Mutations in an antibody Fv against a hemerythrin-like protein

The binder covered a mostly helical surface of a hemerythrin-like domain-containing protein from a Deltaproteobacteria bacterium. The patch included a tryptophan, a loop bearing a phenylalanine, and a helical stretch mixing leucines with serines and acidic residues.

Target sequence: MTSFDALESAHRDIVPRLQMLCDAVRDAGEKDQLVFFDEIRVRIEKAHSVDELLEPFMALSTSAFRGFAMNWESIAILDEVLETSSHISEILARGEETVH

Starting Fv: VH: QVQLVQSGAEVKKPGASVKVSCKASGYSILFSFMSWVRQAPGQGLEWMGWILAFLGLTNYAQKLQGRVTMTTDTSTSTAYMELRSLRSDDTAVYYCARSPHTIPTLIELWGRGTLVTVSS VL: DIQMTQSPSSVSASVGDRVTITCRASQGIDNRLAWYQQKPGKAPKLLIYAARLLQSGVPSRFSGSGSGTDFTLTISSLQPEDFATYYCQQFYGGSVTFGGGTKVEIK

In silico complex, binder last:
Amino acid sequence: MTSFDALESAHRDIVPRLQMLCDAVRDAGEKDQLVFFDEIRVRIEKAHSVDELLEPFMALSTSAFRGFAMNWESIAILDEVLETSSHISEILARGEETVH
Amino acid sequence: QVQLVQSGAEVKKPGASVKVSCKASGYSILFSFMSWVRQAPGQGLEWMGWILAFLGLTNYAQKLQGRVTMTTDTSTSTAYMELRSLRSDDTAVYYCARSPHTIPTLIELWGRGTLVTVSS
Amino acid sequence: DIQMTQSPSSVSASVGDRVTITCRASQGIDNRLAWYQQKPGKAPKLLIYAARLLQSGVPSRFSGSGSGTDFTLTISSLQPEDFATYYCQQFYGGSVTFGGGTKVEIK
């Protein structure tokens, strides 16, 4: 029986991709996008428990409604981030997470 | 492997309702937009709307407002589309379709479709 | 709603032919246009998004061009598996509209 570590998955799979997204939006000169995504990246990186993931994941889930004019590279990276955060959130909602 | 598995064909009488299901596997529906699109026999594609599962937020095509309800059950990874007050011109194949997380109106992956026949 | 006008409604072509399909939007939609392929009895499949970007796994003989109101799908050398109906779709507004379709048939 395999267990799932949501915090490890977030640090391993989401934080690096959010860094890539921040680099892409910075290179595109998109200051509002950079502020939004970098703040979320930092909160996830500094999270010490799964409870601390919920607010950043909810903020990510609102990306479609923020009116950002994102380029297609940034959209692709964000889509991967949202897929992973959605997966982690479903696992947490079902209680299948390994708690530390 | 990402898949959208739809419920089987249905035959309905005018005035009835139909509820088509779409089970997602290989990805999470929680933060995902699911669109519904229909295609009458020999006709083109008609968008019906989308739902964002996490918030229960919906956006319905204006011509279907009042007759359509889209819902999700995240515990079973299943989306539902219910169409009420059926008419013969509602006879169509009904598709569920996944959109990117940030672009609800771009459709990237389609279910196989569910034929709904409305006849007296 | 943004109306999408596709032409021609059908085209007869032979294997190896260059096929061009056009799509016109009733207002400017920037590059927010997608192309789909639908074979009989099957669901549509995304070919091209953002007017010219190929979806993963789509052969390079498919190309898209255009912006604003006028868009083109080109198949540079038609293959037997390309006989299908093709739809354009705008994703600029808060709703979705499709073109009426173009059926590519064997000559």
């Amino acid at each position: 029986m395999t267990s799932f570590d949501a915090l490890e998955s977030a640090h391993r799979d989401i934080v690096p991709r959010l860094q890539m997204l921040c680099d892409a939006v910075r290179d595109a000169g998109e200051k509002d996008q950079l502020v939004f995504f970098d703040e979320i990246r930092v909160r996830i990186e500094k999270a010490h428990s799964v409870d601390e993931l919920l607010e950043p994941f909810m903020a990510l889930s609102t990306s479609a409604f923020r009116g950002f004019a994102m380029n297609w590279e940034s959209i692709a990276i964000l889509d991967e981030v949202l897929e992973t955060s959605s997966h982690i959130s479903e696992i947490l909602a079902r209680g299948e997470e390994t708690v530390h | 492997q990402v898949q959208l598995v739809q419920s089987g064909a249905e035959v309905k009488k005018p005035g009835a309702s139909v509820k088509v299901s779409c089970k997602a596997s290989g990805y999470s529906i929680l933060f995902s937009f699911m669109s519904w699109v229909r295609q009458a026999p020999g006709q083109g594609l008609e968008w019906m709307g989308w739902i964002l599962a996490f918030l229960g937020l919906t956006n319905y095509a204006q011509k279907l407002q009042g007759r359509v309800t889209m819902t999700t059950d995240t515990s079973t990874s299943t989306a539902y589309m219910e169409l009420r007050s059926l008419r013969s011109d509602d006879t169509a194949v009904y598709y569920c379709a996944r959109s990117p997380h940030t672009i609800p109106t771009l459709i990237e992956l389609w279910g196989r479709g569910t034929l709904v026949t409305v006849s007296s | 709603d943004i109306q999408m006008t596709q032409s021609p409604s059908s085209v007869s072509a032979s294997v190896g032919d260059r096929v061009t399909i056009t799509c016109r939007a009733s207002q400017g939609i920037d590059n927010r246009l997608a192309w789909y392929q639908q074979k009989p009895g099957k669901a549509p499949k995304l070919l091209i998004y953002a007017a010219r970007l190929l979806q993963s796994g789509v052969p390079s003989r498919f190309s898209g061009s255009g912006s604003g109101t006028d868009f083109t799908l080109t198949i540079s050398s038609l293959q037997p598996e390309d006989f299908a109906t093709y739809y354009c779709q705008q994703f600029y507004g808060g709703s979705v509209t499709f073109g009426g379709g173009t059926k590519v048939e064997i000559k």

Structures and outcomes were computed rather than measured, with each effect resting on a prediction model's score for the interface. Numbering is sequential along each chain and follows no antibody scheme.

At the start, heavy-chain CDR-H1 lay against target S86 and E90, CDR-H2 covered target M58 and F65, and CDR-H3 ran from target W72 to E83. The light chain gathered around target W72. The best design at each point served as the parent sequence.

In round 1, heavy-chain H101Y increased predicted affinity. Tyrosine kept the backbone hydrogen bond to target D79 and the packing against D79, L82 and E83. Hydrogen bonds to target E83 were lost from both the histidine and the heavy-chain S28 backbone, so perhaps the larger ring fitted this partly nonpolar surface well enough to compensate. The mutation was carried forward.

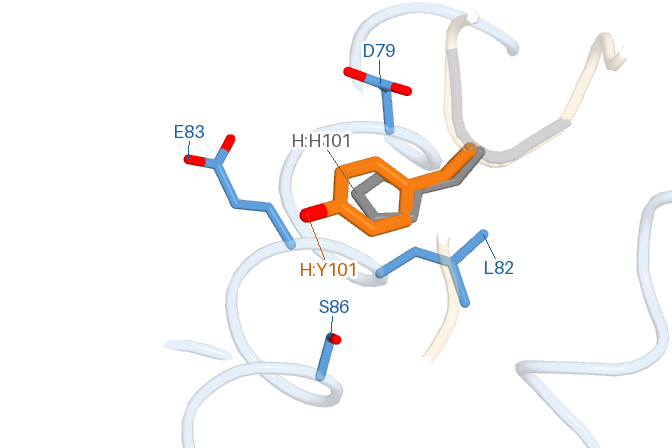
Heavy-chain H101Y beside target D79, L82, E83 and S86, with the old side chain gray, the new one orange and target residues blue. These views use one predicted model apiece and draw its polar contacts as dashes; the text counts only contacts that most of the models share.

Round 2 tried heavy-chain F31D, which the calculation strongly disfavored. The phenylalanine had rested against target S61, S85, S86 and S89, its backbone hydrogen-bonded to S86. The variant could not be placed reliably, plausibly because burying a carboxylate among neutral side chains is costly.

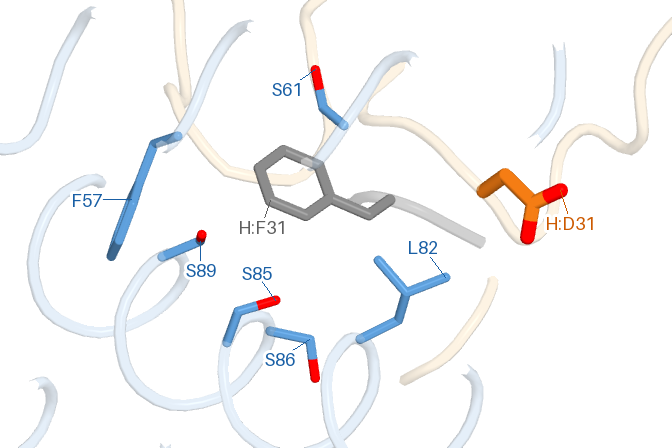
Heavy-chain F31D with target F57, S61, S85, S86 and S89.

Heavy-chain S28T, in round 3, was predicted to destabilize the complex severely. Serine had hydrogen-bonded to target S86 and E90 and lain against H87, whereas threonine gave no dependable binding geometry. Since threonine retains a hydroxyl, its extra methyl group may have crowded the site or turned that hydroxyl away.

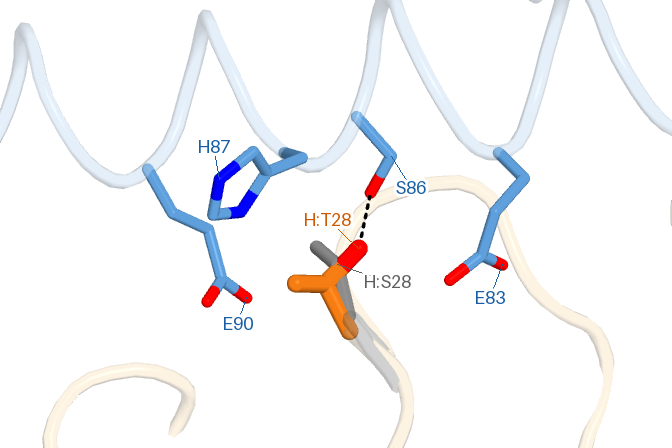
Heavy-chain S28T with target E83, S86, H87 and E90.

With heavy-chain Y101W in round 4, the Fv was far less likely to bind, by the model. Tyrosine had fitted against target D79, L82 and E83, but the tryptophan variant's placement was uncertain. A site accepting histidine and tyrosine may have lacked room for a fused double ring.

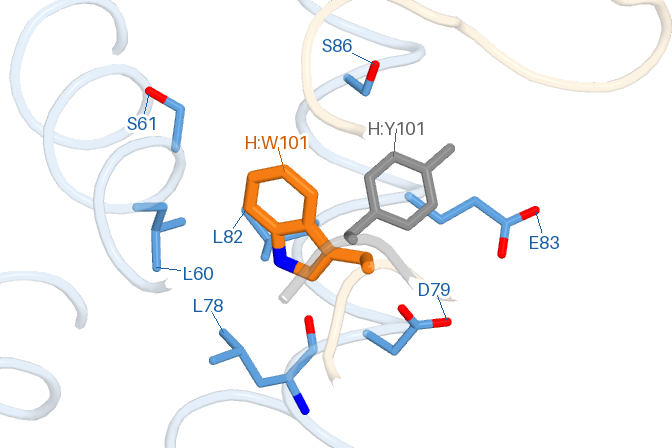
Heavy-chain Y101W laid onto the parent pose, near target L78, D79, L82 and E83.

Round 5, light-chain F91M, was far inferior by the score. The phenylalanine had touched target W72, and no convincing complex emerged without it. Flexible methionine, although hydrophobic, was probably a poor substitute for a flat ring against the indole.

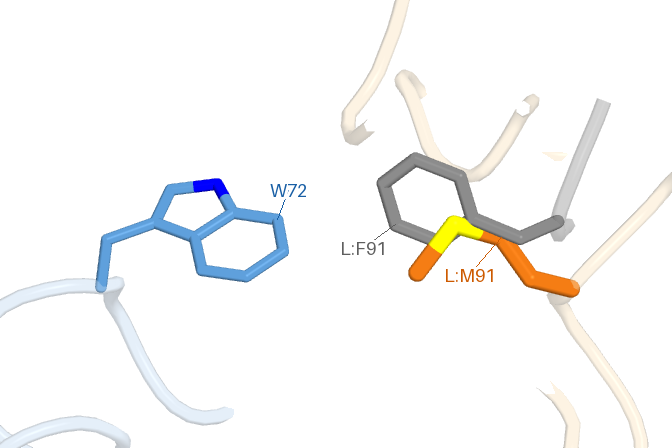
Light-chain F91M with target W72.

The calculation favored heavy-chain T102A in round 6. Alanine preserved threonine's contact with target L78 and added packing and a backbone hydrogen bond to D79, suggesting that a smaller side chain let the loop settle closer. Heavy-chain P104 reached target A64, while heavy-chain S28 lost its packing against H87. At target W72, light-chain R32 came into contact as light-chain L53 and heavy-chain L106 withdrew. The mutation joined the parent sequence.

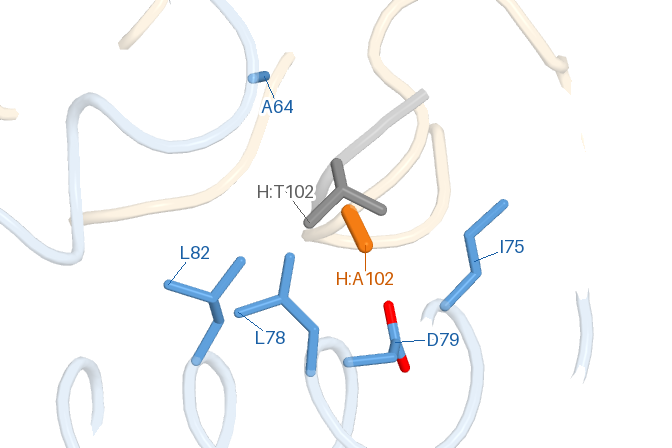
Heavy-chain T102A with target A64, I75, L78, D79 and L82.

In round 7, light-chain N31D was predicted to stabilize the complex. Asparagine had only grazed target W72; aspartate lay against it and formed a hydrogen bond, consistent with a carboxylate being a good acceptor for the indole NH. Packing lapsed between heavy-chain L52 and target F65, and between heavy-chain Y101 and target D79. The aspartate was retained.

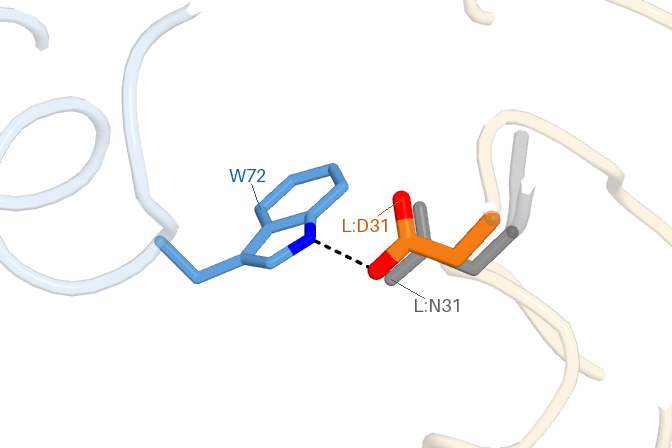
Light-chain N31D with target W72.

Round 8 combined heavy-chain Y101E+A102V, and predicted affinity decreased sharply. The original pair had covered target L78, D79, L82, E83 and S86, but the variant had no trustworthy pose. Glutamate may have been repelled by target D79 and E83, and valine may have restored threonine's branched bulk. Their effects could not be separated.

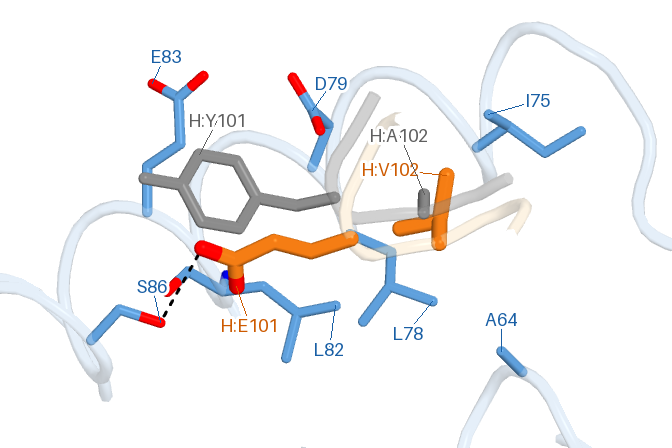
Heavy-chain Y101E+A102V with target L78, D79, L82 and E83.

Heavy-chain L30K was disfavored in the round 9 calculation. Leucine had lain across target S89 and E90 with a backbone hydrogen bond to S86. Lysine made no lasting contact, even with the nearby glutamate, and heavy-chain S28 lost its hold on target S86. Nonpolar packing seemed more useful here than an opposite charge.

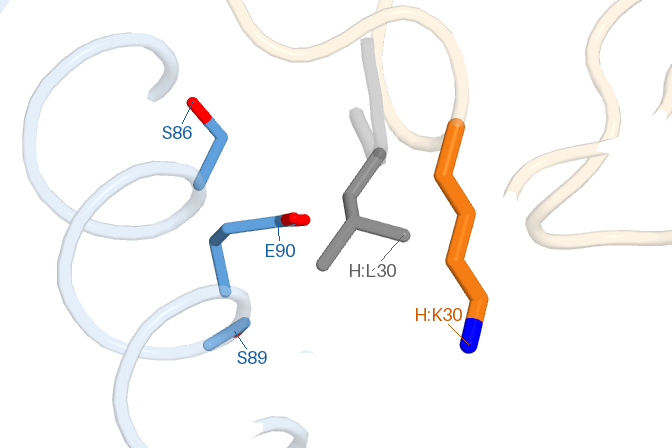
Heavy-chain L30K with target S86, S89 and E90.

In round 10, heavy-chain L30F+F31S was inferior by the score. The new phenylalanine touched only target S89, and the serine only S86, giving up F57, S61, S85 and S89. Both positions lost their backbone hydrogen bonds to target S86. New contacts from heavy-chain F54 and L55 to target L54, F57 and S61 apparently did not compensate. Neither mutation could be blamed individually.

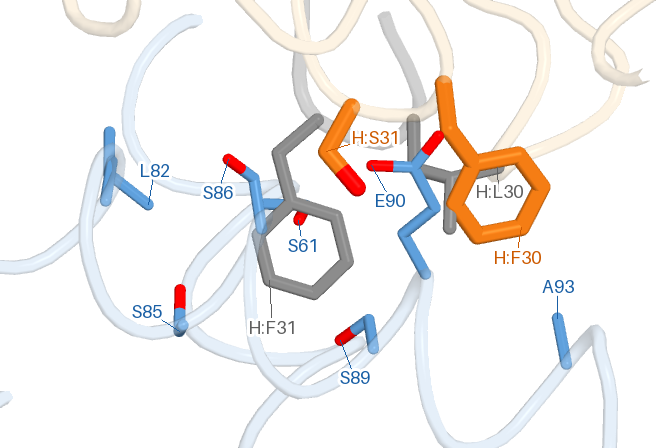
Heavy-chain L30F+F31S with target S61, S85, S86, S89 and E90.

Round 11 paired heavy-chain F54R + light-chain D31Y and was predicted to destabilize the complex greatly. The Fv adopted a different pose. Where phenylalanine had met target M58 and S61, arginine instead formed a salt bridge with E83 and hydrogen bonds to S86 and H87. The tyrosine lay against target D51, and the aspartate's bond to W72 was gone. With the whole pose changed, the new polar contacts said little about either mutation alone.

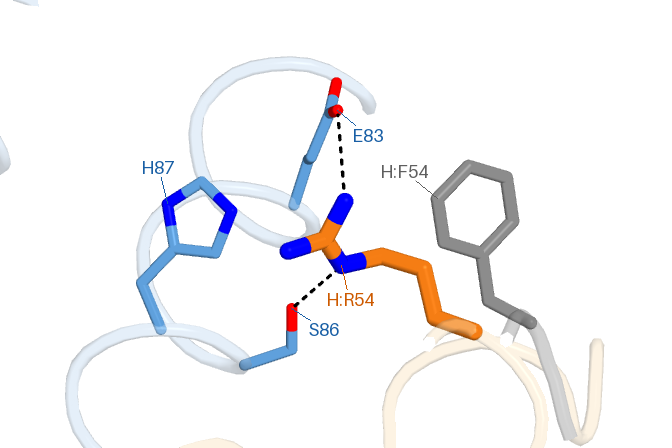
Heavy-chain F54R with target E83, S86 and H87, the parent binder laid onto the variant's pose.

Heavy-chain I29F+L30F, in round 12, made binding more likely, by the model. Heavy-chain position 29 stayed at the fringe of the interface. Heavy-chain F30 kept leucine's contacts, including the backbone hydrogen bond to target S86, and extended to A93. Heavy-chain S28 gained a hydrogen bond to the target H87 backbone, and heavy-chain F31 and L52 picked up target M58 and F65, respectively. Heavy-chain F54 left target S61, and heavy-chain Y101 left S86. Broader coverage of the helix may have helped, but neither mutation was tested alone. Both entered the parent sequence.

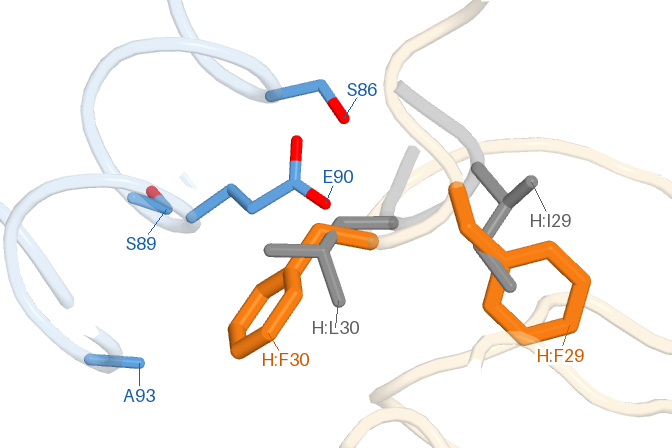
Heavy-chain I29F+L30F with target S86, S89, E90 and A93.

Light-chain A50P left predicted affinity essentially unchanged in round 13. Proline met target W72 as alanine had, suggesting that either small nonpolar residue sufficed, although heavy-chain F31 slipped off target M58. Alanine was kept.

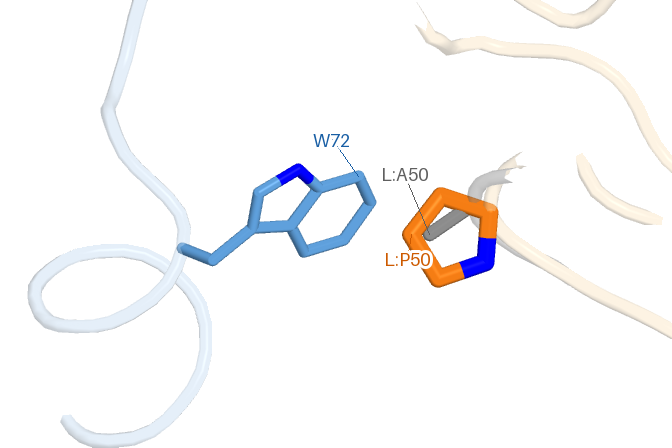
Light-chain A50P with target W72.

In round 14, heavy-chain P100I was about equivalent by the score. Proline had only brushed target D79, and isoleucine only brushed I75 and D79, which may explain the tolerance. Shifts elsewhere, including a backbone hydrogen bond from heavy-chain F29 to target E90, brought no net gain, and proline stayed.

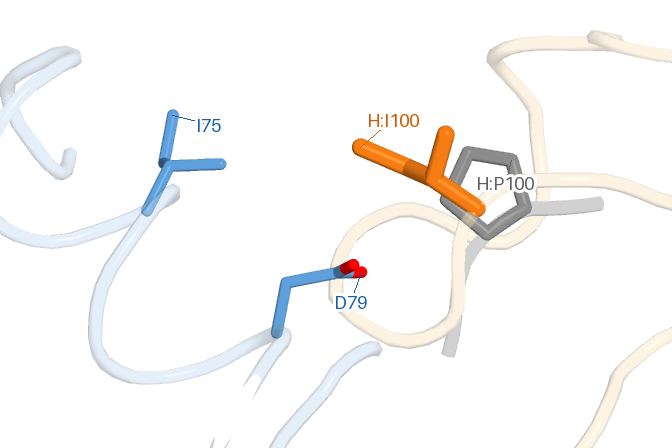
Heavy-chain P100I with target I75 and D79.

The calculation was indifferent to heavy-chain F31N in round 15. Asparagine gave up packing against target F57, M58, S85 and S89 but hydrogen-bonded to S85 and the L82 backbone, while preserving the backbone bond to S86. Neutral polar contacts apparently offset the missing ring, which also pointed to charge as aspartate's problem. The parent sequence was unchanged.

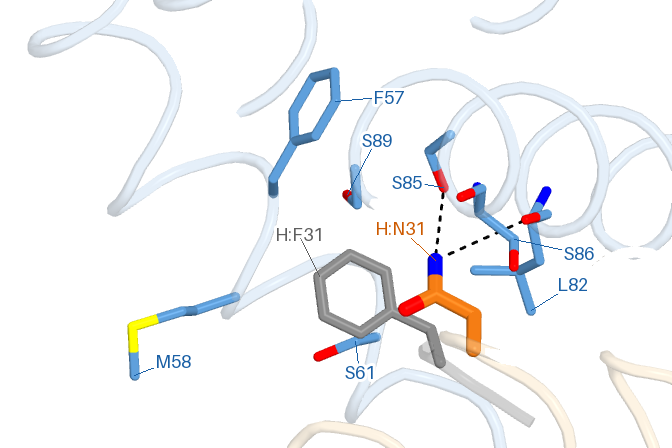
Heavy-chain F31N with target F57, M58, S61, L82, S85 and S86.

Round 16 tested heavy-chain F31M, which was about as likely to bind as the parent sequence, by the model. Methionine no longer reached target F57, M58 or S89, but it still lay against S61, S85 and S86 and kept the backbone hydrogen bond. That seemed sufficient, though the mutation was not adopted.

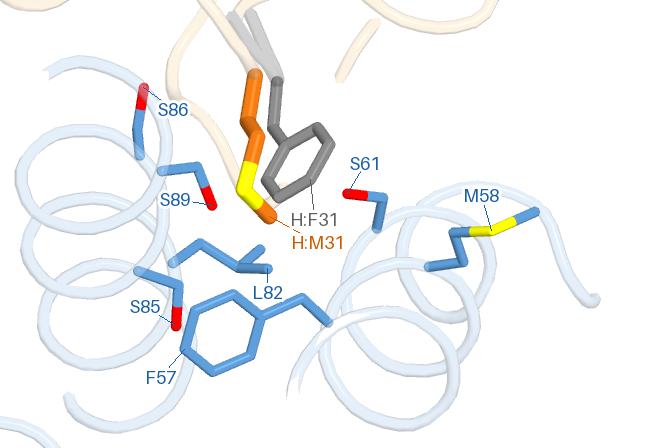
Heavy-chain F31M with target F57, M58, S61, S85, S86 and S89.

The best design was the round 12 sequence, carrying heavy-chain I29F+L30F+H101Y+T102A and light-chain N31D. It was far superior to the start by the score, and its interface was predicted with confidence.

Final Fv: VH: QVQLVQSGAEVKKPGASVKVSCKASGYSFFFSFMSWVRQAPGQGLEWMGWILAFLGLTNYAQKLQGRVTMTTDTSTSTAYMELRSLRSDDTAVYYCARSPYAIPTLIELWGRGTLVTVSS VL: DIQMTQSPSSVSASVGDRVTITCRASQGIDDRLAWYQQKPGKAPKLLIYAARLLQSGVPSRFSGSGSGTDFTLTISSLQPEDFATYYCQQFYGGSVTFGGGTKVEIK

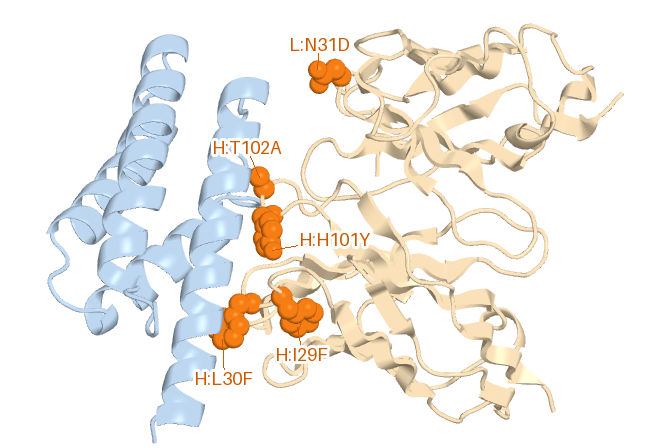
The whole final complex, with the target pale blue, the binder pale orange and side chains that differ from the start as orange spheres.

Along target S86 to A93, the predictions favored serine at heavy-chain 28 and a hydrophobic residue at heavy-chain 30, best as phenylalanine paired with heavy-chain F29. Heavy-chain 31 accepted phenylalanine, methionine or asparagine, all of which preserved the backbone hydrogen bond to target S86. Against target L78 to E83, the preference was for tyrosine at heavy-chain 101 and a small alanine at 102, both with backbone bonds to D79. Target W72 was best served by aromatic light-chain F91 and hydrogen-bonding light-chain D31, with alanine or proline at light-chain 50. Hydrophobic heavy-chain F33, W50, L52, F54, L55 and L57 covered target M58 and F65, though none was tested alone.

The predictions argued against aspartate at heavy-chain 31, lysine at heavy-chain 30, threonine at heavy-chain 28, tryptophan at heavy-chain 101 and methionine at light-chain 91. The combinations heavy-chain Y101E+A102V, heavy-chain L30F+F31S, and heavy-chain F54R + light-chain D31Y were also disfavored. Overall, the model preferred closely fitting, uncharged side chains along the helix, with a carboxylate placed where it could accept a hydrogen bond from target W72.